# An antibody Fv against a Zavarzinia HTH cro/C1-type domain

Target, an HTH cro/C1-type domain-containing protein from Zavarzinia: MSAARALFAVVTALAQARLEKGLTLEAVASRVGVSAQALDQWERRQVMPRLENLFGWARALGMTIRVTSGEDQ

Starting Fv: VH: EVQLVESGGGLVQPGGSLRLSCAASGFIFDVDAFHWVRQAPGKGLEWVASIDPDDGETSYADSVKGRFTISADTSKNTAYLQMNSLRAEDTAVYYCARGLPYYDKSRGREVFYIDYWGQGTLVTVSS VL: DIQMTQSPSSLSASVGDRVTITCRASQSISNLLAWYQQKPGKAPKLLIYSASYRESGVPSRFSGSRSGTDFTLTISSLQPEDFATYYCQQDYSLPYTFGQGTKVEIK

The predicted pose of the binder on its target:
Amino acid sequence: MSAARALFAVVTALAQARLEKGLTLEAVASRVGVSAQALDQWERRQVMPRLENLFGWARALGMTIRVTSGEDQ
Amino acid sequence: EVQLVESGGGLVQPGGSLRLSCAASGFIFDVDAFHWVRQAPGKGLEWVASIDPDDGETSYADSVKGRFTISADTSKNTAYLQMNSLRAEDTAVYYCARGLPYYDKSRGREVFYIDYWGQGTLVTVSS
Amino acid sequence: DIQMTQSPSSLSASVGDRVTITCRASQSISNLLAWYQQKPGKAPKLLIYSASYRESGVPSRFSGSRSGTDFTLTISSLQPEDFATYYCQQDYSLPYTFGQGTKVEIK
Repeated sequence: MSAARALFAVVTALAQARLEKGLTLEAVASRVGVSAQALDQWERRQVMPRLENLFGWARALGMTIRVTSGEDQ
Repeated sequence: EVQLVESGGGLVQPGGSLRLSCAASGFIFDVDAFHWVRQAPGKGLEWVASIDPDDGETSYADSVKGRFTISADTSKNTAYLQMNSLRAEDTAVYYCARGLPYYDKSRGREVFYIDYWGQGTLVTVSS
Repeated sequence: DIQMTQSPSSLSASVGDRVTITCRASQSISNLLAWYQQKPGKAPKLLIYSASYRESGVPSRFSGSRSGTDFTLTISSLQPEDFATYYCQQDYSLPYTFGQGTKVEIK
């Protein structure tokens, strides 16, 4: 799996969480400090979010991004 | 903006070959699935083939298996459909389509839904 | 293969009407169903994915729902630009399959 594919697995999880929580693009984007258009472009894989925005996006959804060891894989 | 531009359609005799191209722009090509879906004149939609450009895995409808080959060139952001041994029933508008992932928690796997379609290119197979 | 049975095949309606289109899957497909709108001479356009999520930019008068293997697309107040053919498609498993389409015409 490419590094881009792995990043967009995180993007997919965040996009799906927004939908499952019933939150609008506008509400989440406001919490992150970006435009709704920017958030939409991330979810549609048009633009890769900068790293700081990825963490802000997770926080806006009440989620945490964690790095774990890849042992036993 | 997301764009998918098909080309390569035209008139071809039965038994002939044709190669369709789908030039993609406005999104990150390497991570999305690509599909060809066709529509015969006045008829509904039929899935033809899919490719995951990350690992190159391909799938085909039974009606085209062995005759059509889907491929992708990530350096050119382009998907292709090589069509061999064409038949009259292959006459259709051929759409290129992008698959965007959704995680299916019930089966623990990614699935892809089509979120964008190209404009289509007409293939006519006639004597 | 999963068969998608769409009904009705056509309907006539007036601007302002509530329109309902149904699609039945031949087996469980979870919520993995999409709805598309297609106007003559144009490519299909995604309206609804995962049975109920509206695509960005799609007007709120479009909604989707699921009950078991029965899926419904509803247009709450039909507008002139909504006269088109609508297709459902399951994206649960290959081969991907489409309903036969529902043509919505002006009354």

The site spans a helical surface bearing target R5, F8, Q16, L19 and E20, and the stretch from R44 to M48. At the start, VH supplies most contacts, while VL reaches L19 and the R44 region. Binder residues are marked VH or VL, unmarked residues are the target's, and numbering is sequential along each chain. Every structure and outcome here is a model prediction, not a measurement.

## CDR-H3 and the rim of the site

Under Y to W at VH position 102, predicted affinity for the target goes up. Both rings pack against Q16 from CDR-H3, so the partner is unchanged. The larger indole may simply cover more of the helix. This mutant becomes the best design so far.

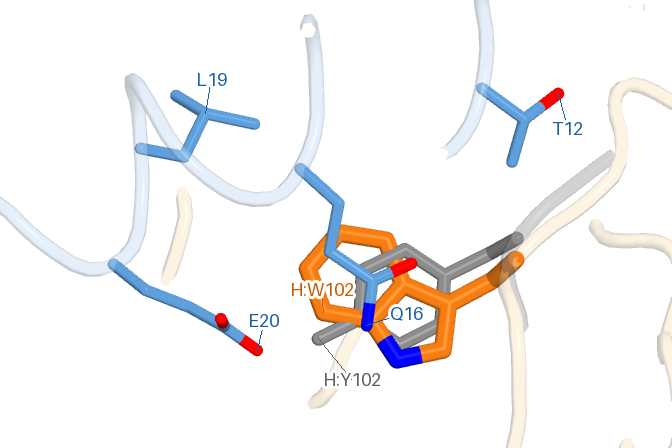
Y to W at VH position 102 beside target T12, Q16, L19 and E20, with the old side chain gray, the new one orange and target residues blue. Here and below, any dashes link polar atoms that lie close in one sampled model; some don't hold up in repeat predictions, and the text doesn't count them.

Should the binder carry G to S at VH position 26 and Y to F at VH position 103, its affinity is predicted to fall. The CDR-H1 residue only grazes Q46 in either form, and VH F103 keeps the backbone hydrogen bond to Q16. The contacts do not explain the loss, and the pair is dropped.

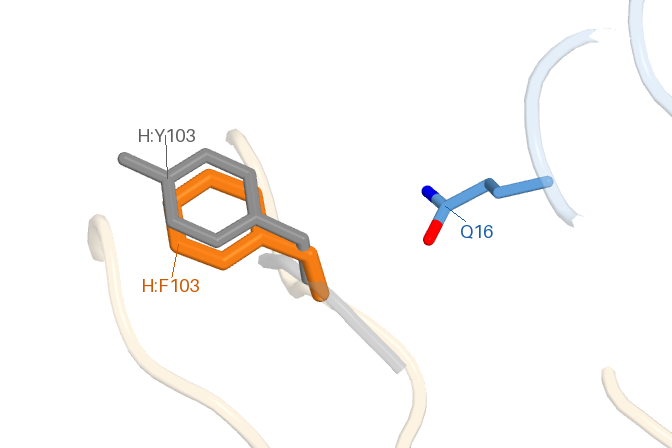
Y to F at VH position 103, with target Q16.

Basically, S to W at VL position 56 pushes predicted binding downward. The CDR-L2 serine just brushes R44, whereas tryptophan lies against L25, D40 and R44. More contact does not help here, perhaps because a bulky ring crowds charged groups that prefer water. The serine stays.

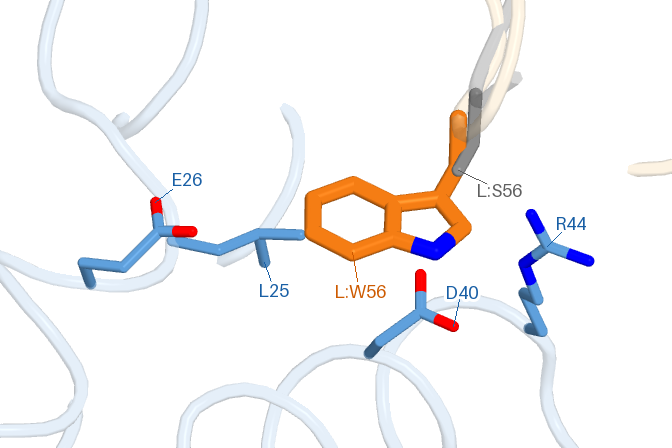
S to W at VL position 56, with target L25, E26, D40 and R44.

Judged against the best design so far, P to R at VH position 101 with E to I at VH position 110 confers greatly diminished predicted binding. VH P101 rests on T12 and R45, and VH E110 forms a salt bridge with R5, but the mutant cannot be placed reliably on the target. Adding positive charge and removing negative charge near two arginines could both hurt. Neither change is kept.

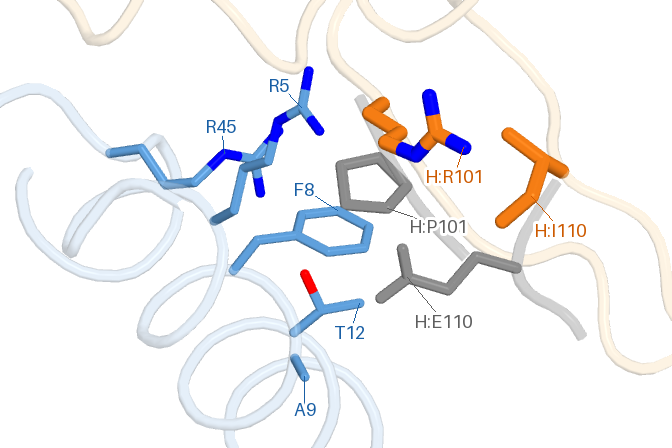
P to R at VH position 101 and E to I at VH position 110, with target R5, F8, A9, T12 and R45.

Under Y to F at VH position 103 alone, computed affinity holds about steady. The hydrogen bond to Q16 comes from the backbone, so the hydroxyl appears dispensable. This points to the serine at VH position 26 as the likely cost in the earlier pair, possibly because that loop needs glycine's flexibility. The tyrosine is retained.

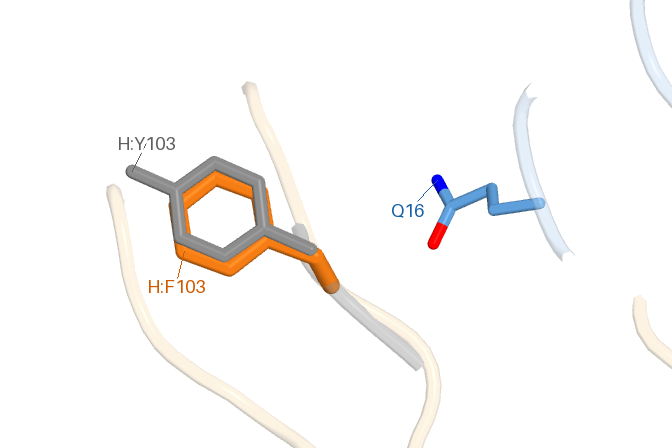
Y to F at VH position 103 on its own, with target Q16.

## Outlying loop positions and the L19 patch

Should the binder carry P to V at VH position 53 and L to Y at VL position 94, its affinity is expected to rise. These CDR-H2 and CDR-L3 positions make no lasting target contact before or after. An effect on loop shape is possible, but the contacts offer no explanation, and neither change can be credited alone. Both join the best design so far.

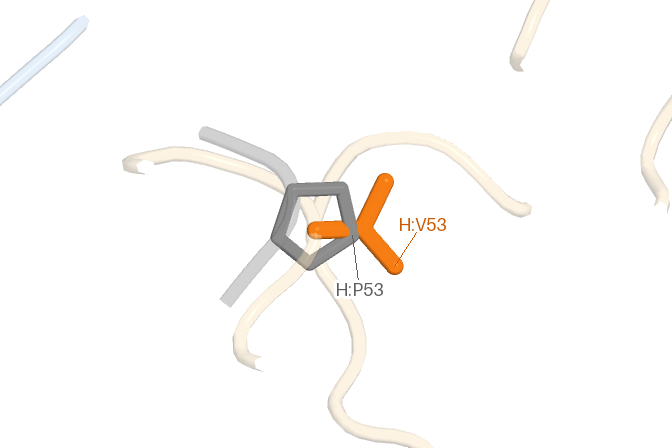
P to V at VH position 53, with no target residue near enough to draw.

Basically, W to N at VH position 102 pushes predicted binding sharply downward. In the current design the tryptophan covers both Q16 and L19, while with asparagine no dependable binding arrangement emerges. A small polar side chain probably cannot replace that broad surface, so tryptophan stays.

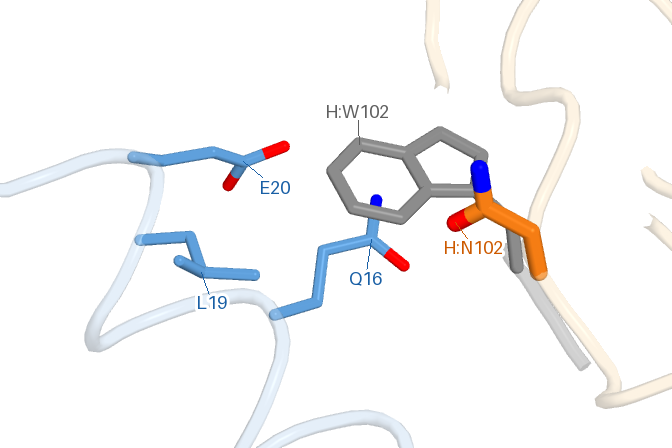
W to N at VH position 102, overlaid on the earlier design's pose, with target Q16, L19 and E20.

Judged against the best design so far, F to A at VH position 27 with Y to R at VL position 53 confers weaker modelled binding. VL R53 still packs on L19 and adds a hydrogen bond to its backbone, while VH A27 gives up a faint touch on Q46. Elsewhere, the VH D32 salt bridge to R45 and the VH P101 contact with T12 disappear. Removing the phenylalanine may loosen CDR-H1, though either change could be responsible. Both are discarded.

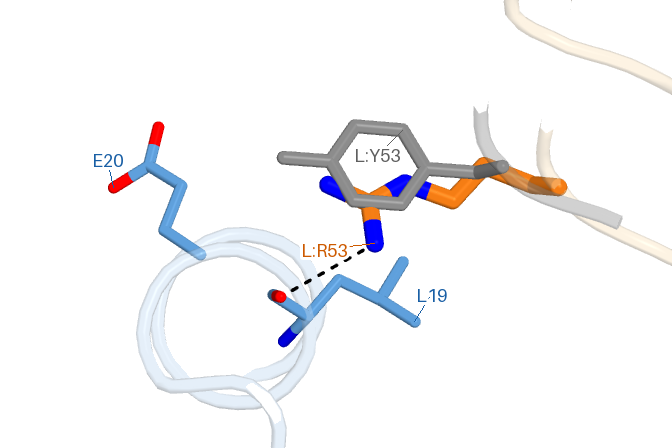
Y to R at VL position 53, with target L19 and E20.

Under R to T at VH position 109, predicted affinity is essentially unchanged. Neither side chain engages the target consistently, which fits a tolerant spot in CDR-H3. The change is not carried forward.

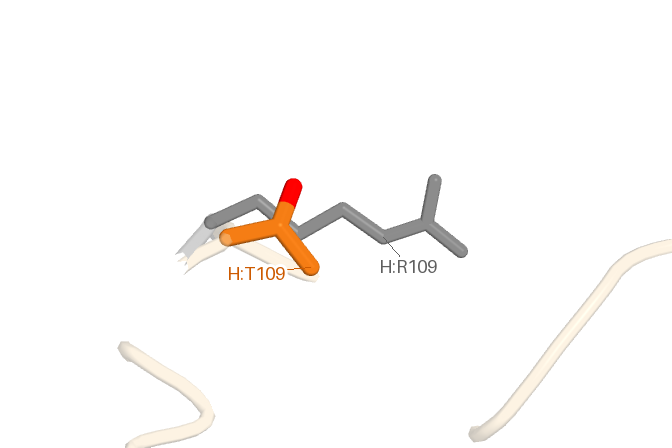
R to T at VH position 109, with no target residue close enough to show.

## The VH loops along F8, L19 and the arginines

Should the binder carry I to D at VH position 28 and F to Y at VH position 29, its affinity is predicted to fall steeply. VH I28 packs on F8, V47 and M48 and makes a backbone-to-backbone hydrogen bond with R45. The aspartate moves that bond to Q46, packs on Q46 and V47, and bonds to the M48 backbone. VH Y29 now meets F8, R45 and M48, where the phenylalanine had no stable contact. New links also join VH D32 to R5 and VL S56 to D40. The loop seems to shift, perhaps because a charge suits this hydrophobic patch poorly. The pair is set aside.

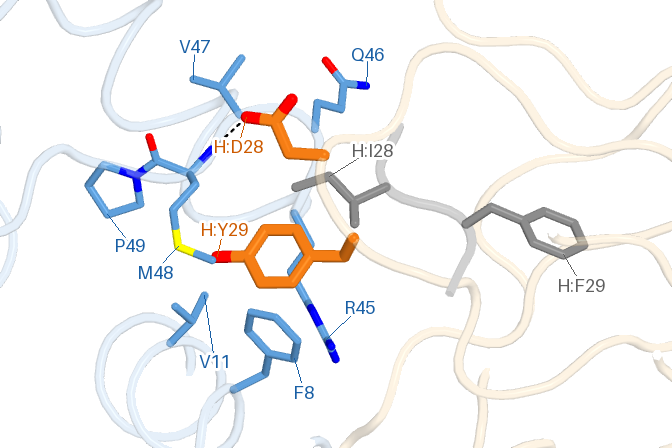
I to D at VH position 28 and F to Y at VH position 29, with target F8, R45, Q46, V47 and M48.

Basically, W to L at VH position 102 with Y to N at VL position 53 pushes computed binding far downward. Both original rings lie on L19, with the tryptophan also on Q16, and without them the modelled complex is too uncertain to read. Stripping aromatic cover from this patch is the likely cause, though the two effects cannot be separated. Both rings stay.

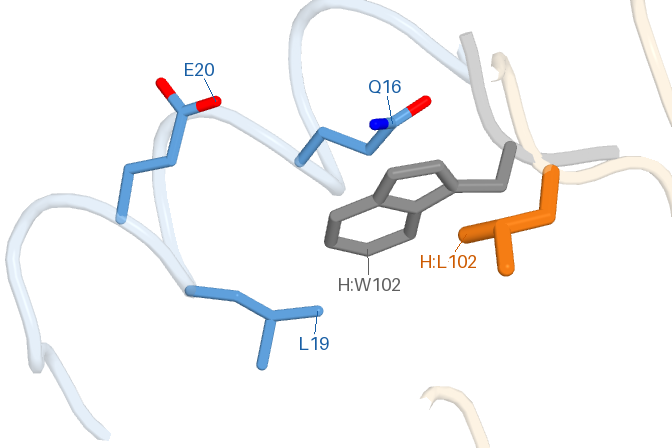
W to L at VH position 102, with target Q16, L19 and E20.

Judged against the best design so far, E to D at VH position 110 confers diminished predicted binding. The glutamate pairs with R5, but aspartate holds no steady contact. It has the same charge and is one methylene shorter, so reach seems to matter. Glutamate is kept.

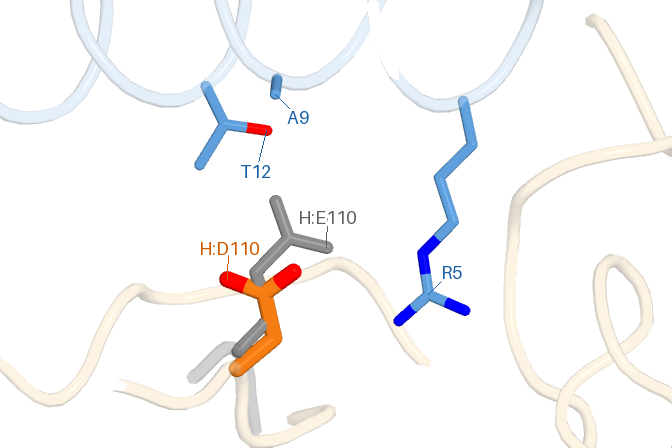
E to D at VH position 110, with target R5, A9 and T12.

Under D to V at VH position 32, predicted affinity goes up greatly. The CDR-H1 salt bridge with R45 gives way to packing against that same arginine. VH V31 also gains packing on R45, VH F112 meets R5, and VH D54 bonds to the S2 backbone, while VH P101 leaves T12. Arginine has a long nonpolar stem, and enclosing it may be worth more than an ion pair that requires shedding water. This mutant is now the best design so far.

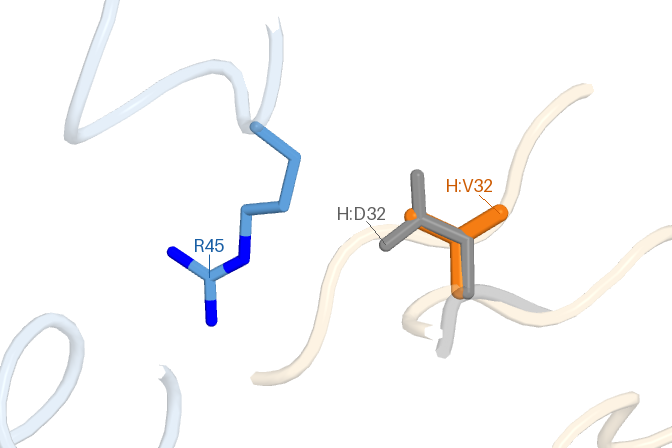
D to V at VH position 32, with target R45.

Should the binder carry D to L at VH position 52 and L to P at VH position 100, its affinity is expected to fall. VH L52 packs on R5 in place of a salt bridge, and VH D54 picks up the charge pairing. VH P100 hardly reaches R45, which the leucine packed against. The VH F112 contact with R5 and the VH D115 salt bridge to R44 are lost, although VH R98 no longer sits close to the like charge of R44. Thinner packing around R45 or poorer pairing at R5 could be the cost. Neither change is adopted.

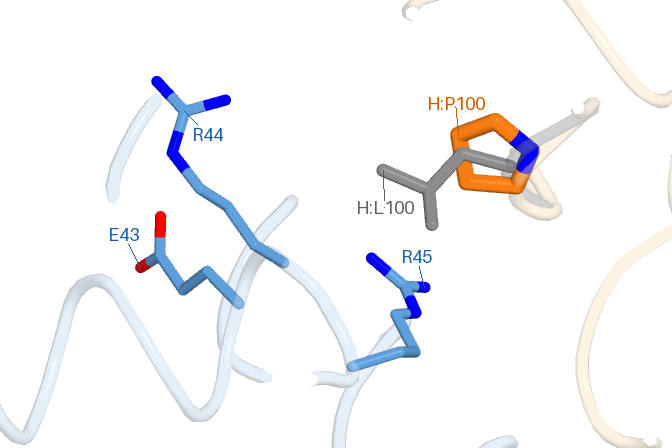
L to P at VH position 100, with target E43, R44 and R45.

Basically, F to M at VH position 34 with S to R at VL position 52 leaves predicted binding about where it is. Neither position settles against the target in either form. Elsewhere, VH I28 gains V47 and VH D54 pairs with R5, while VH D115 loses its bridge to R44, shifts that may offset one another. The pair is not kept.

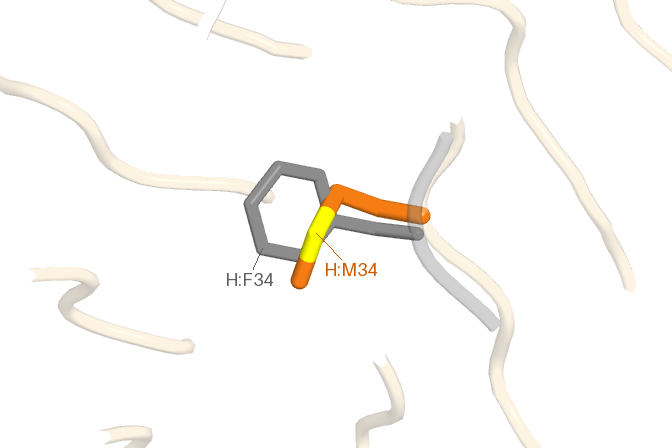
F to M at VH position 34, with no target residue within drawing range.

## The whole interface

The best design overall carries D to V at VH position 32, P to V at VH position 53, Y to W at VH position 102 and L to Y at VL position 94. Its interface is modelled with confidence, and its predicted binding is far better than that of the starting Fv.

Final Fv: VH: EVQLVESGGGLVQPGGSLRLSCAASGFIFDVVAFHWVRQAPGKGLEWVASIDVDDGETSYADSVKGRFTISADTSKNTAYLQMNSLRAEDTAVYYCARGLPWYDKSRGREVFYIDYWGQGTLVTVSS VL: DIQMTQSPSSLSASVGDRVTITCRASQSISNLLAWYQQKPGKAPKLLIYSASYRESGVPSRFSGSRSGTDFTLTISSLQPEDFATYYCQQDYSYPYTFGQGTKVEIK

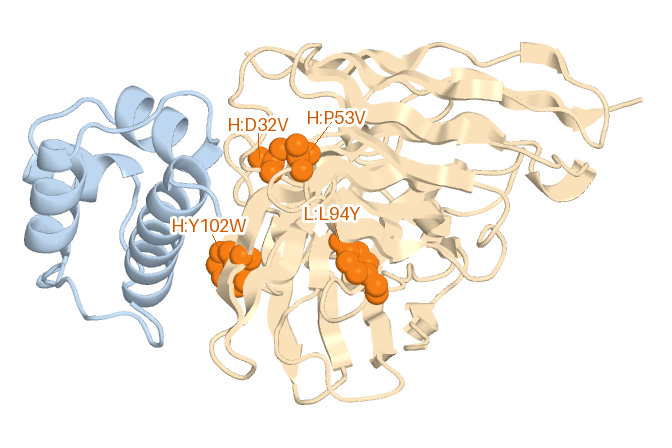
The final complex, with the target pale blue, the binder pale orange and side chains that differ from the start as orange spheres.

The predictions favor broad aromatic cover over Q16 and L19, with tryptophan at VH position 102 and the VL Y49 and VL Y53 rings also on L19. They favor nonpolar packing around R45, most clearly from VH V32, alongside VH V31, VH L100 and VH P101, with VH I28 against F8 and M48.

R5 is instead met by acids: VH D52 and VH E110, the latter apparently needing its full length. Salt bridges from VL E55 and VH D115 to R44, and from VH K105 to E20, complete the modelled interface, though none is tested alone. VH V53 and VL Y94 are favored as a pair, for reasons the contacts leave open.

The predictions argue against a small polar residue at VH position 102, a shorter acid at VH position 110 and tryptophan at VL position 56. Less certainly, since these come from paired changes, they also disfavor replacing VH G26 or placing charge at VH position 28 or 101.